# Shaping a nanobody against a DUF1980 protein

The target is a DUF1980 domain-containing protein from Fretibacterium, possibly one domain of a longer chain. Its site combines hydrophobic strand and helix surfaces with loops and several acidic side chains.

Target sequence: MKRMCAALWSLSLFFVAATASAAADGKPDYVIRENFFVGMITDIFMNMSDYEGKTLRYEGFVLPISEEDFGEGPEKFAVVRIATCCGPDDVPIGFACIWNEIPPEDTWVRVTGVLRNRKLESGEEYPYLEVRELEKPAKRGKQKVAM

Starting nanobody: DVQLVESGGGLVQAGGSLRVSCAASGRTFSIYVYGWFRQAPGKEREFVAAIKTSGDSTYYADSVKGRFTISRDSAKNTVYLQMNSLKPEDTAVYYCAANKLPSFIPVGRESQYSYWGQGTQVTVSS

Co-folded model of the target and the binder:
Amino acid sequence: MKRMCAALWSLSLFFVAATASAAADGKPDYVIRENFFVGMITDIFMNMSDYEGKTLRYEGFVLPISEEDFGEGPEKFAVVRIATCCGPDDVPIGFACIWNEIPPEDTWVRVTGVLRNRKLESGEEYPYLEVRELEKPAKRGKQKVAM
Amino acid sequence: DVQLVESGGGLVQAGGSLRVSCAASGRTFSIYVYGWFRQAPGKEREFVAAIKTSGDSTYYADSVKGRFTISRDSAKNTVYLQMNSLKPEDTAVYYCAANKLPSFIPVGRESQYSYWGQGTQVTVSS
């Protein structure tokens, strides 16, 4: 059994509120909230088959992606927050995005997109968001989040 | 938190085989991915192989596919790199790396990894 954060397994209430709302109204299948940001995204990365094809919504700031870091591909930016957990360095966590424009670096956005998976030349199955909606909410959320 | 110690490097003749090991200690059950990187003299460090702890999926640089195998023994908290059909071009310091958190950065990039070992020298004589 995977033992990421215990909070991920204790989040049985997590999906009920967001999932039920999404099913009823055609809203996103999952909303990744600030207080469970690291745990939810970690769960998605570790269980990608459960989330592929689902619509996700979350907030973060824009980090441009260079070909040096990613190789060639349509993902030109990521939407992230900074995880401040049990390591020597803070880690940007979030998803690479495909969209028709690249918002300015450090712009705070709310992104809604479909989680997709593609195979890189290394063989890695790489998750990304096909963005459907990108908004600038009125208030900036927490740039740094804890596990 | 997490410490990584490589071992098993040495001198080997071209065409030979060598296995390097990475012993992980600390809070290792939360690790998402292990990677092997190498750095030859005067060159930038480059990706060799990675293994994700969920399902033990493996990934390789093109230059080593078919010759190297990454594997993991979770009971021993140890990651291995079996290197076969070695070439002089494989001469390098080999580094073990790990990350506890997934990242939008592919596993073949150094910036994916927060924890690094000291390295072990592998020398392939011609």

All structures and binding changes here are computed by a predictive model rather than measured. Numbering runs sequentially along each chain, not by an antibody scheme. Each mutant is built on and compared with the incumbent, the best design so far.

## Phe29Ser

Q: Is Phe29Ser expected to increase the nanobody's affinity for the target?

A: Yes, an increase is expected, and this mutant becomes the incumbent. Neither side chain at this CDR1 position holds a consistent contact with the target. Elsewhere, binder Ser114 gains target Pro88, and binder Leu101 loses target Met147. These shifts do not clearly explain the gain.

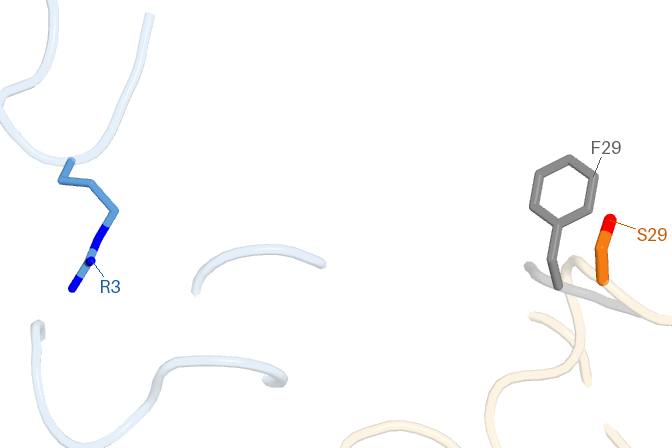
Phe29Ser is shown with the old side chain in gray, the new in orange and target Arg3 in blue. These views use one predicted model apiece and draw its polar contacts as dashes; some don't hold up in repeat predictions, and the text doesn't count them.

## Leu101Tyr

Q: Should I expect Leu101Tyr to boost binding?

A: No, expect a decline, so leucine stays. This CDR3 position trades target Cys86 for Val91 and Met147, while binder Ser114 and Tyr115 both lose target Pro88. The larger ring may push the loop out of place.

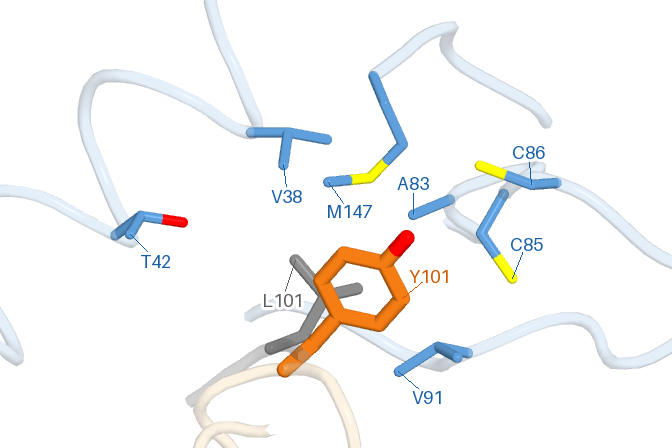
Leu101Tyr appears among target residues including Cys86, Val91 and Met147.

## Tyr32Lys, Ser54Leu and Pro106Ser

Q: Is the predicted effect of Tyr32Lys, Ser54Leu and Pro106Ser on affinity enhancing, neutral or detrimental?

A: Strongly detrimental in the prediction, and the incumbent stands. Beforehand, Tyr32 in CDR1 rests against target Met46, Ser54 in CDR2 grazes it, and Pro106 in CDR3 nestles against target Phe70, Leu120 and Tyr126. The mutant cannot be placed reliably, so its contacts are unknown. Losing proline's rigidity and nonpolar surface is a plausible cause, but any of the changes could contribute.

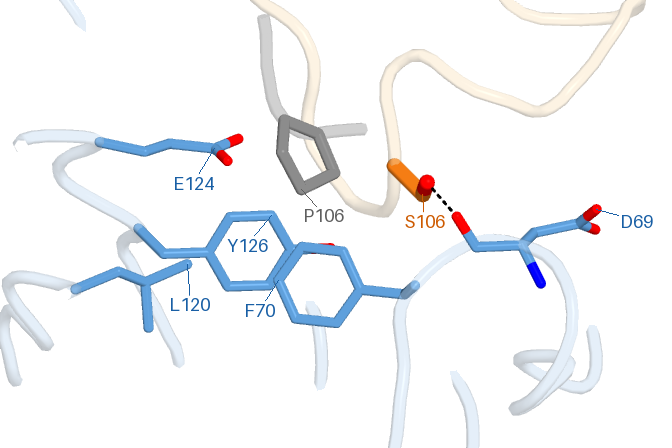
Pro106Ser is drawn with target Asp69, Phe70, Leu120, Glu124 and Tyr126.

## Leu101Asp and Tyr115Phe

Q: After Leu101Asp and Tyr115Phe, how well does this nanobody bind?

A: Far less well, the model predicts, and both CDR3 changes are dropped. Binder Phe115 keeps tyrosine's contacts with target Gly87 and Pro88, though binder Ser114 loses Pro88. Position 101 moves from target Cys86 to Ile93 and Met147. A carboxylate among such nonpolar neighbors is the likelier problem, although it is not tested alone.

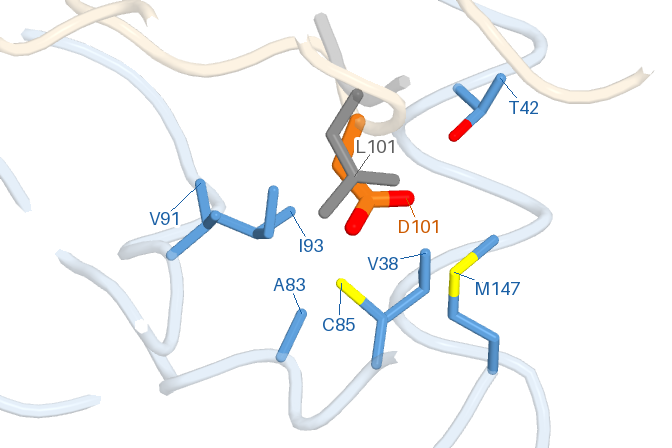
Leu101Asp is shown with target residues including Val38, Ile93 and Met147.

## Gly55Arg and Lys100Leu

Q: Do Gly55Arg and Lys100Leu bring about stronger predicted binding than the incumbent's?

A: No; predicted binding roughly matches it, and neither is kept. In CDR2, Arg55 hydrogen-bonds to target Asn47, where glycine had no lasting partner. In CDR3, Leu100 lies against target Cys86, as lysine did. Binder Arg27 gains a hydrogen bond to the backbone of target Cys85, while binder Arg109 loses target Phe70. New hydrogen bonds evidently need not improve a design.

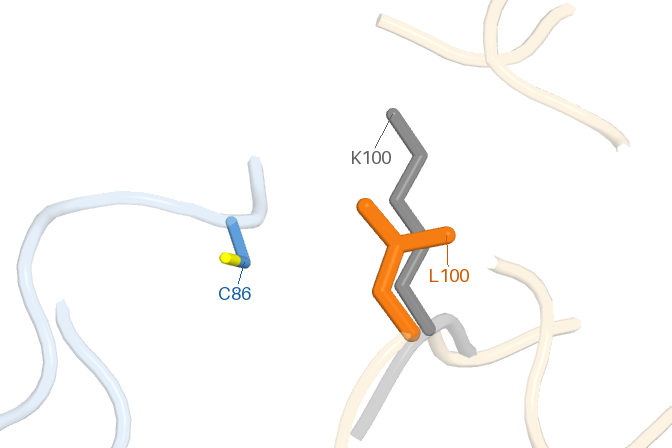
Lys100Leu appears with target Cys86.

## Pro102Trp and Ser103Arg

Q: Consider Pro102Trp with Ser103Arg. Does the pair raise, lower or preserve binding?

A: It lowers predicted binding and is discarded. In CDR3, Pro102 sat against target Thr42 and Phe45; tryptophan keeps Phe45 but swaps Thr42 for Tyr126 and Pro127. Binder Ser103 only brushed target Phe45 and Pro92, whereas arginine meets Val91 and forms a salt bridge with Asp89. However, binder Phe104 loses target Phe95, and framework Lys65 loses its hydrogen bond to the backbone of target Glu121. The added bulk may shift how the nanobody sits.

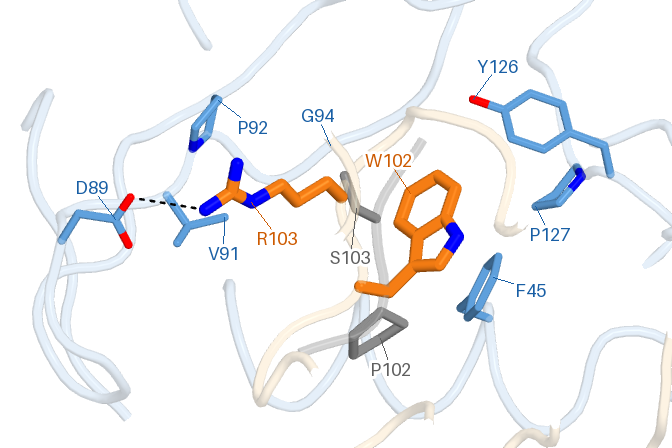
Pro102Trp and Ser103Arg are drawn with target residues including Phe45, Asp89, Val91 and Tyr126.

## Phe104Asn

Q: Is Phe104Asn expected to increase affinity?

A: No; a decrease is expected, so phenylalanine stays. Its ring reaches from CDR3 into a hydrophobic patch formed by target Leu63, Ile65, Ala78, Val80, Pro92, Phe95 and Ala96, and its backbone hydrogen-bonds to target Tyr126. Asparagine loses that bond and touches only target Phe70 and Ala96. It is probably too small and polar for this surface.

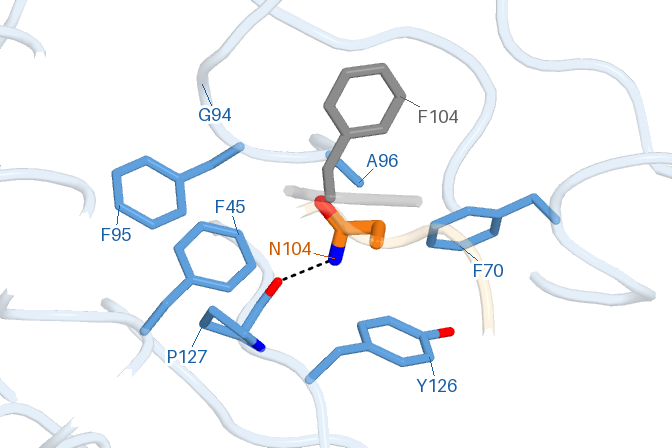
Phe104Asn is shown with target residues including Phe70, Phe95, Ala96 and Tyr126.

## Arg109Lys and Glu110Pro

Q: Should I expect Arg109Lys and Glu110Pro to boost binding?

A: Yes, a boost is predicted, and both CDR3 changes carry forward. Binder Lys109 keeps arginine's contact with target Phe70 and adds Asp69. Position 110 has no regular partner before or after. Proline might stiffen the loop, and removing glutamate might ease repulsion from this acidic stretch of the target, but neither change can be credited alone.

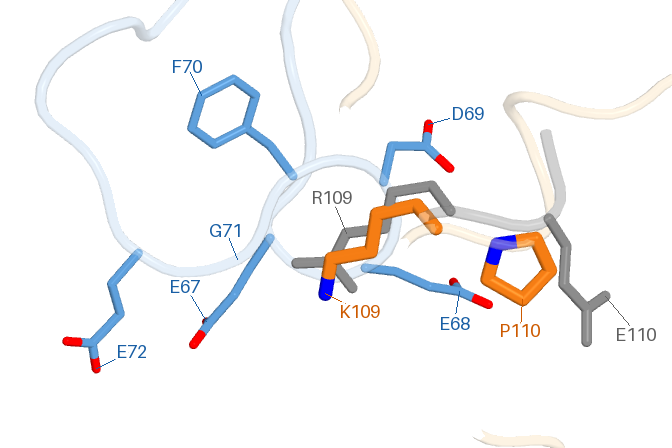
Arg109Lys and Glu110Pro appear with the target stretch from Glu67 to Glu72.

## Val107Ile

Q: Classify the effect of Val107Ile on affinity: enhancing, neutral or detrimental?

A: Neutral, as computed, and valine stays. Either CDR3 residue leans on target Glu124 and hydrogen-bonds to it through the binder backbone, which may explain the tolerance. Binder Lys52 loses its salt bridge to that glutamate without an evident net cost.

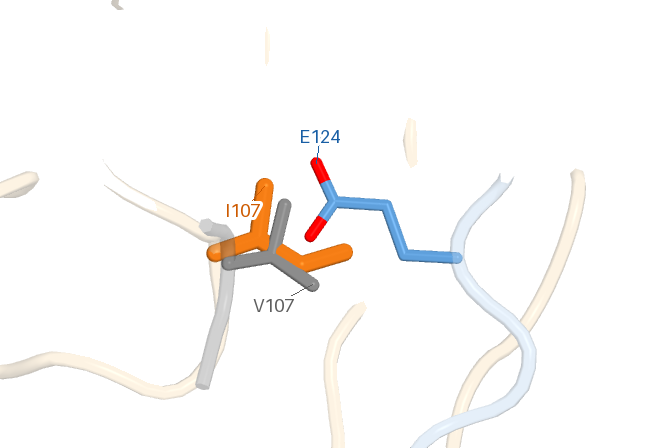
Val107Ile is drawn with target Glu124.

## Gly55Lys and Gln112Tyr

Q: After Gly55Lys and Gln112Tyr, how well does this nanobody bind?

A: Better than before, by prediction, making this the incumbent. Binder Lys55 just reaches target Met46, while position 112 in CDR3 has no persistent contact in either form. Extra positive charge might suit the acidic site, yet the earlier mutant carrying Arg55 made no gain. The contacts leave this improvement unexplained.

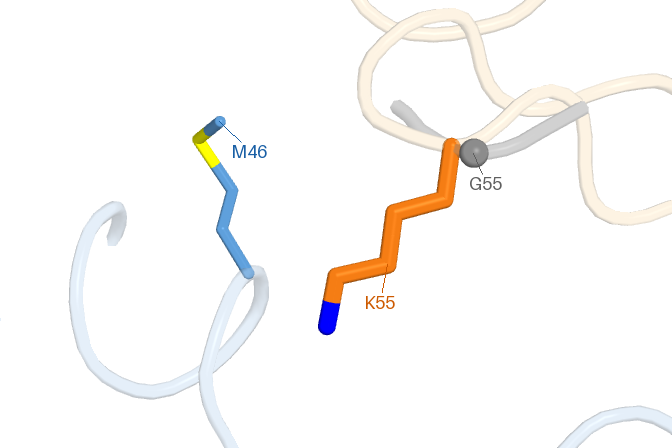
Gly55Lys is shown with target Met46.

## Gly108Ser, Lys109Arg and Ser114Asn

Q: Do Gly108Ser, Lys109Arg and Ser114Asn bring about stronger binding than the incumbent's?

A: Yes, modelled binding strengthens, and all three CDR3 changes are kept. Position 108 still has no settled partner. The restored Arg109 holds target Asp69 but releases Phe70, and position 114 leaves target Pro88 to graze Val91.

Elsewhere, binder Ser54 settles against target Met46 and binder Lys55 hydrogen-bonds to its backbone, as binder Tyr32 lets go of it. Binder Lys100 and Leu101 leave target Cys86, and the leucine gains target Val91. The benefit may come from this broader resettling, with no single change isolated.

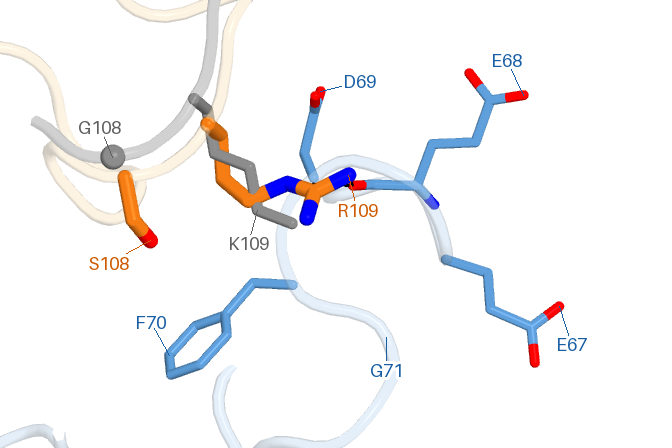
Lys109Arg and Gly108Ser appear with target Glu67, Glu68, Asp69, Phe70 and Gly71.

## Lys100Ile and Val107Arg

Q: Consider Lys100Ile with Val107Arg. Does the pair raise, lower or preserve binding?

A: It lowers predicted binding sharply and is rejected. The incumbent's Lys100 now forms a salt bridge with target Asp89; isoleucine merely skims target Cys85. Binder Arg107 keeps valine's contacts and adds a salt bridge with target Glu124, but binder Lys52 loses its own. Binder Lys55 also loses its bond to target Met46. The mutant seems to sacrifice one charge pair while only replacing another.

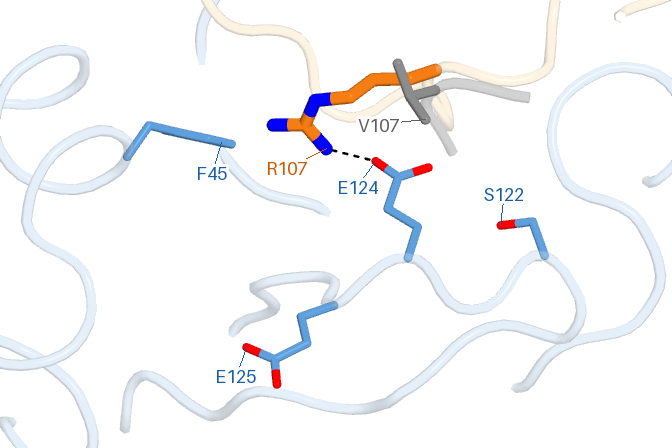
Val107Arg is drawn with target Phe45, Ser122, Glu124 and Glu125.

## Ser54Ile and Ile105Met

Q: Are Ser54Ile and Ile105Met expected to increase affinity?

A: No; a decrease is expected, and the incumbent stands. Position 54 still meets target Met46, and position 105 in CDR3 still meets target Asp69. However, binder Lys55 loses its bond to Met46, and binder Leu101 and Pro102 lose target Val91 and Ile93, respectively. New contacts along target Cys86 to Pro88 apparently do not compensate.

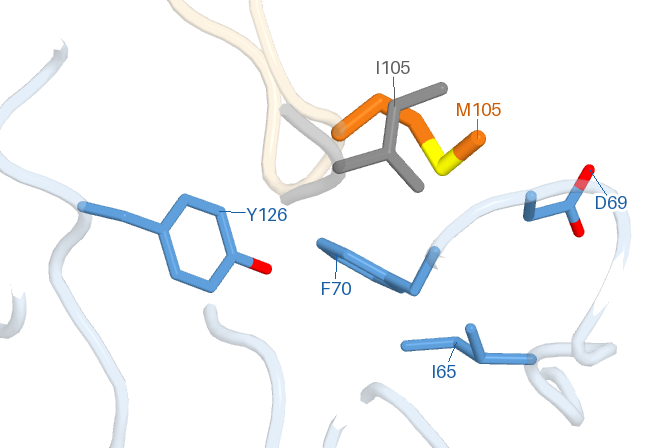
Ile105Met is shown with target Ile65, Asp69, Phe70 and Tyr126.

## Val33Thr and Ser54Ala

Q: Should I expect Val33Thr and Ser54Ala to boost binding?

A: No, expect a decline; neither is kept. Position 33 in CDR1 does not consistently engage the target in either form, and binder Ala54 meets target Met46 more faintly than serine did. Again, binder Lys55 loses its hydrogen bond and binder Pro102 loses target Ile93. Serine may help position CDR2, though its replacements always come with other changes.

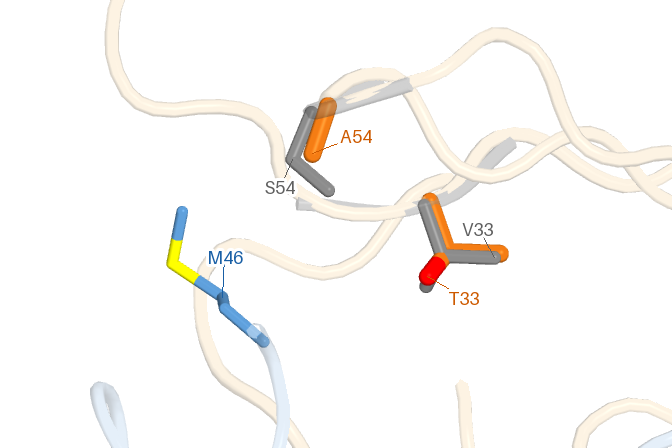
Ser54Ala and Val33Thr appear with target Met46.

## Tyr59Gln, Pro102Tyr and Ser111Arg

Q: Classify the effect of Tyr59Gln, Pro102Tyr and Ser111Arg on affinity: enhancing, neutral or detrimental?

A: Severely detrimental, the model predicts, so all are dropped. Tyr59 in CDR2 covered target Ser122, Gly123 and Glu124; glutamine retains only Glu124. Binder Tyr102 keeps target Phe45 but exchanges Thr42 and Ile93 for Met46. In CDR3, Arg111 replaces serine's hydrogen bond to target Asp69 with a salt bridge. Binder Lys52, Lys55 and Tyr60 lose their polar links to target Glu124, Met46 and Ser122, respectively. Together, the losses probably outweigh the new bridge.

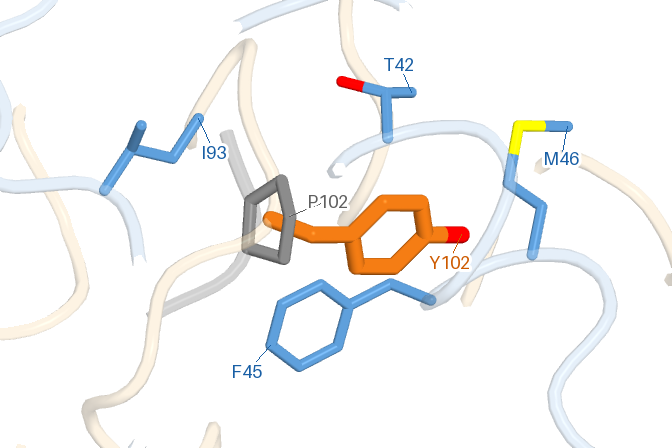
Pro102Tyr is drawn with target Thr42, Phe45, Met46 and Ile93.

## The resulting design

The best design comes from the Gly108Ser, Lys109Arg and Ser114Asn mutant. It carries Phe29Ser, Gly55Lys, Gly108Ser, Glu110Pro, Gln112Tyr and Ser114Asn, with position 109 back at its original arginine. Its interface is confidently modelled, and its predicted binding is far better than the starting nanobody's.

Final sequence: DVQLVESGGGLVQAGGSLRVSCAASGRTSSIYVYGWFRQAPGKEREFVAAIKTSKDSTYYADSVKGRFTISRDSAKNTVYLQMNSLKPEDTAVYYCAANKLPSFIPVSRPSYYNYWGQGTQVTVSS

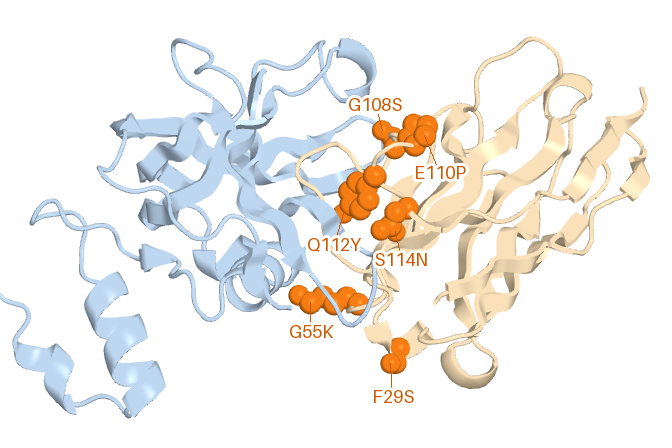
The whole final complex shows the target in pale blue, the binder in pale orange and side chains that differ from the start as orange spheres.

## What this target wants

The predictions favor a hydrophobic CDR3 center. Binder Phe104 supplies a large nonpolar ring for the patch around target Val80 and Phe95, and Leu101 an aliphatic side chain for target Val38, Val91 and Met147. Single changes support both choices. Combined changes suggest keeping compact prolines at 102, against target Thr42 and Phe45, and at 106, against target Phe70, Leu120 and Tyr126.

Around that center, the favored design pairs binder Lys100 with target Asp89, and binder Ser54 and Lys55 with target Met46. Target Glu124 is met by binder Lys52, the ring of Tyr59 and the backbone of position 107, where valine or isoleucine serves.

The predictions argue against a small polar residue at 104 and tyrosine at 101. Less certainly, they disfavor aspartate at 101, bulky aromatics at 102, replacing Ser54, and adding arginine salt bridges at the expense of existing contacts. They favor leaving the center intact and adjusting peripheral positions with little direct contact.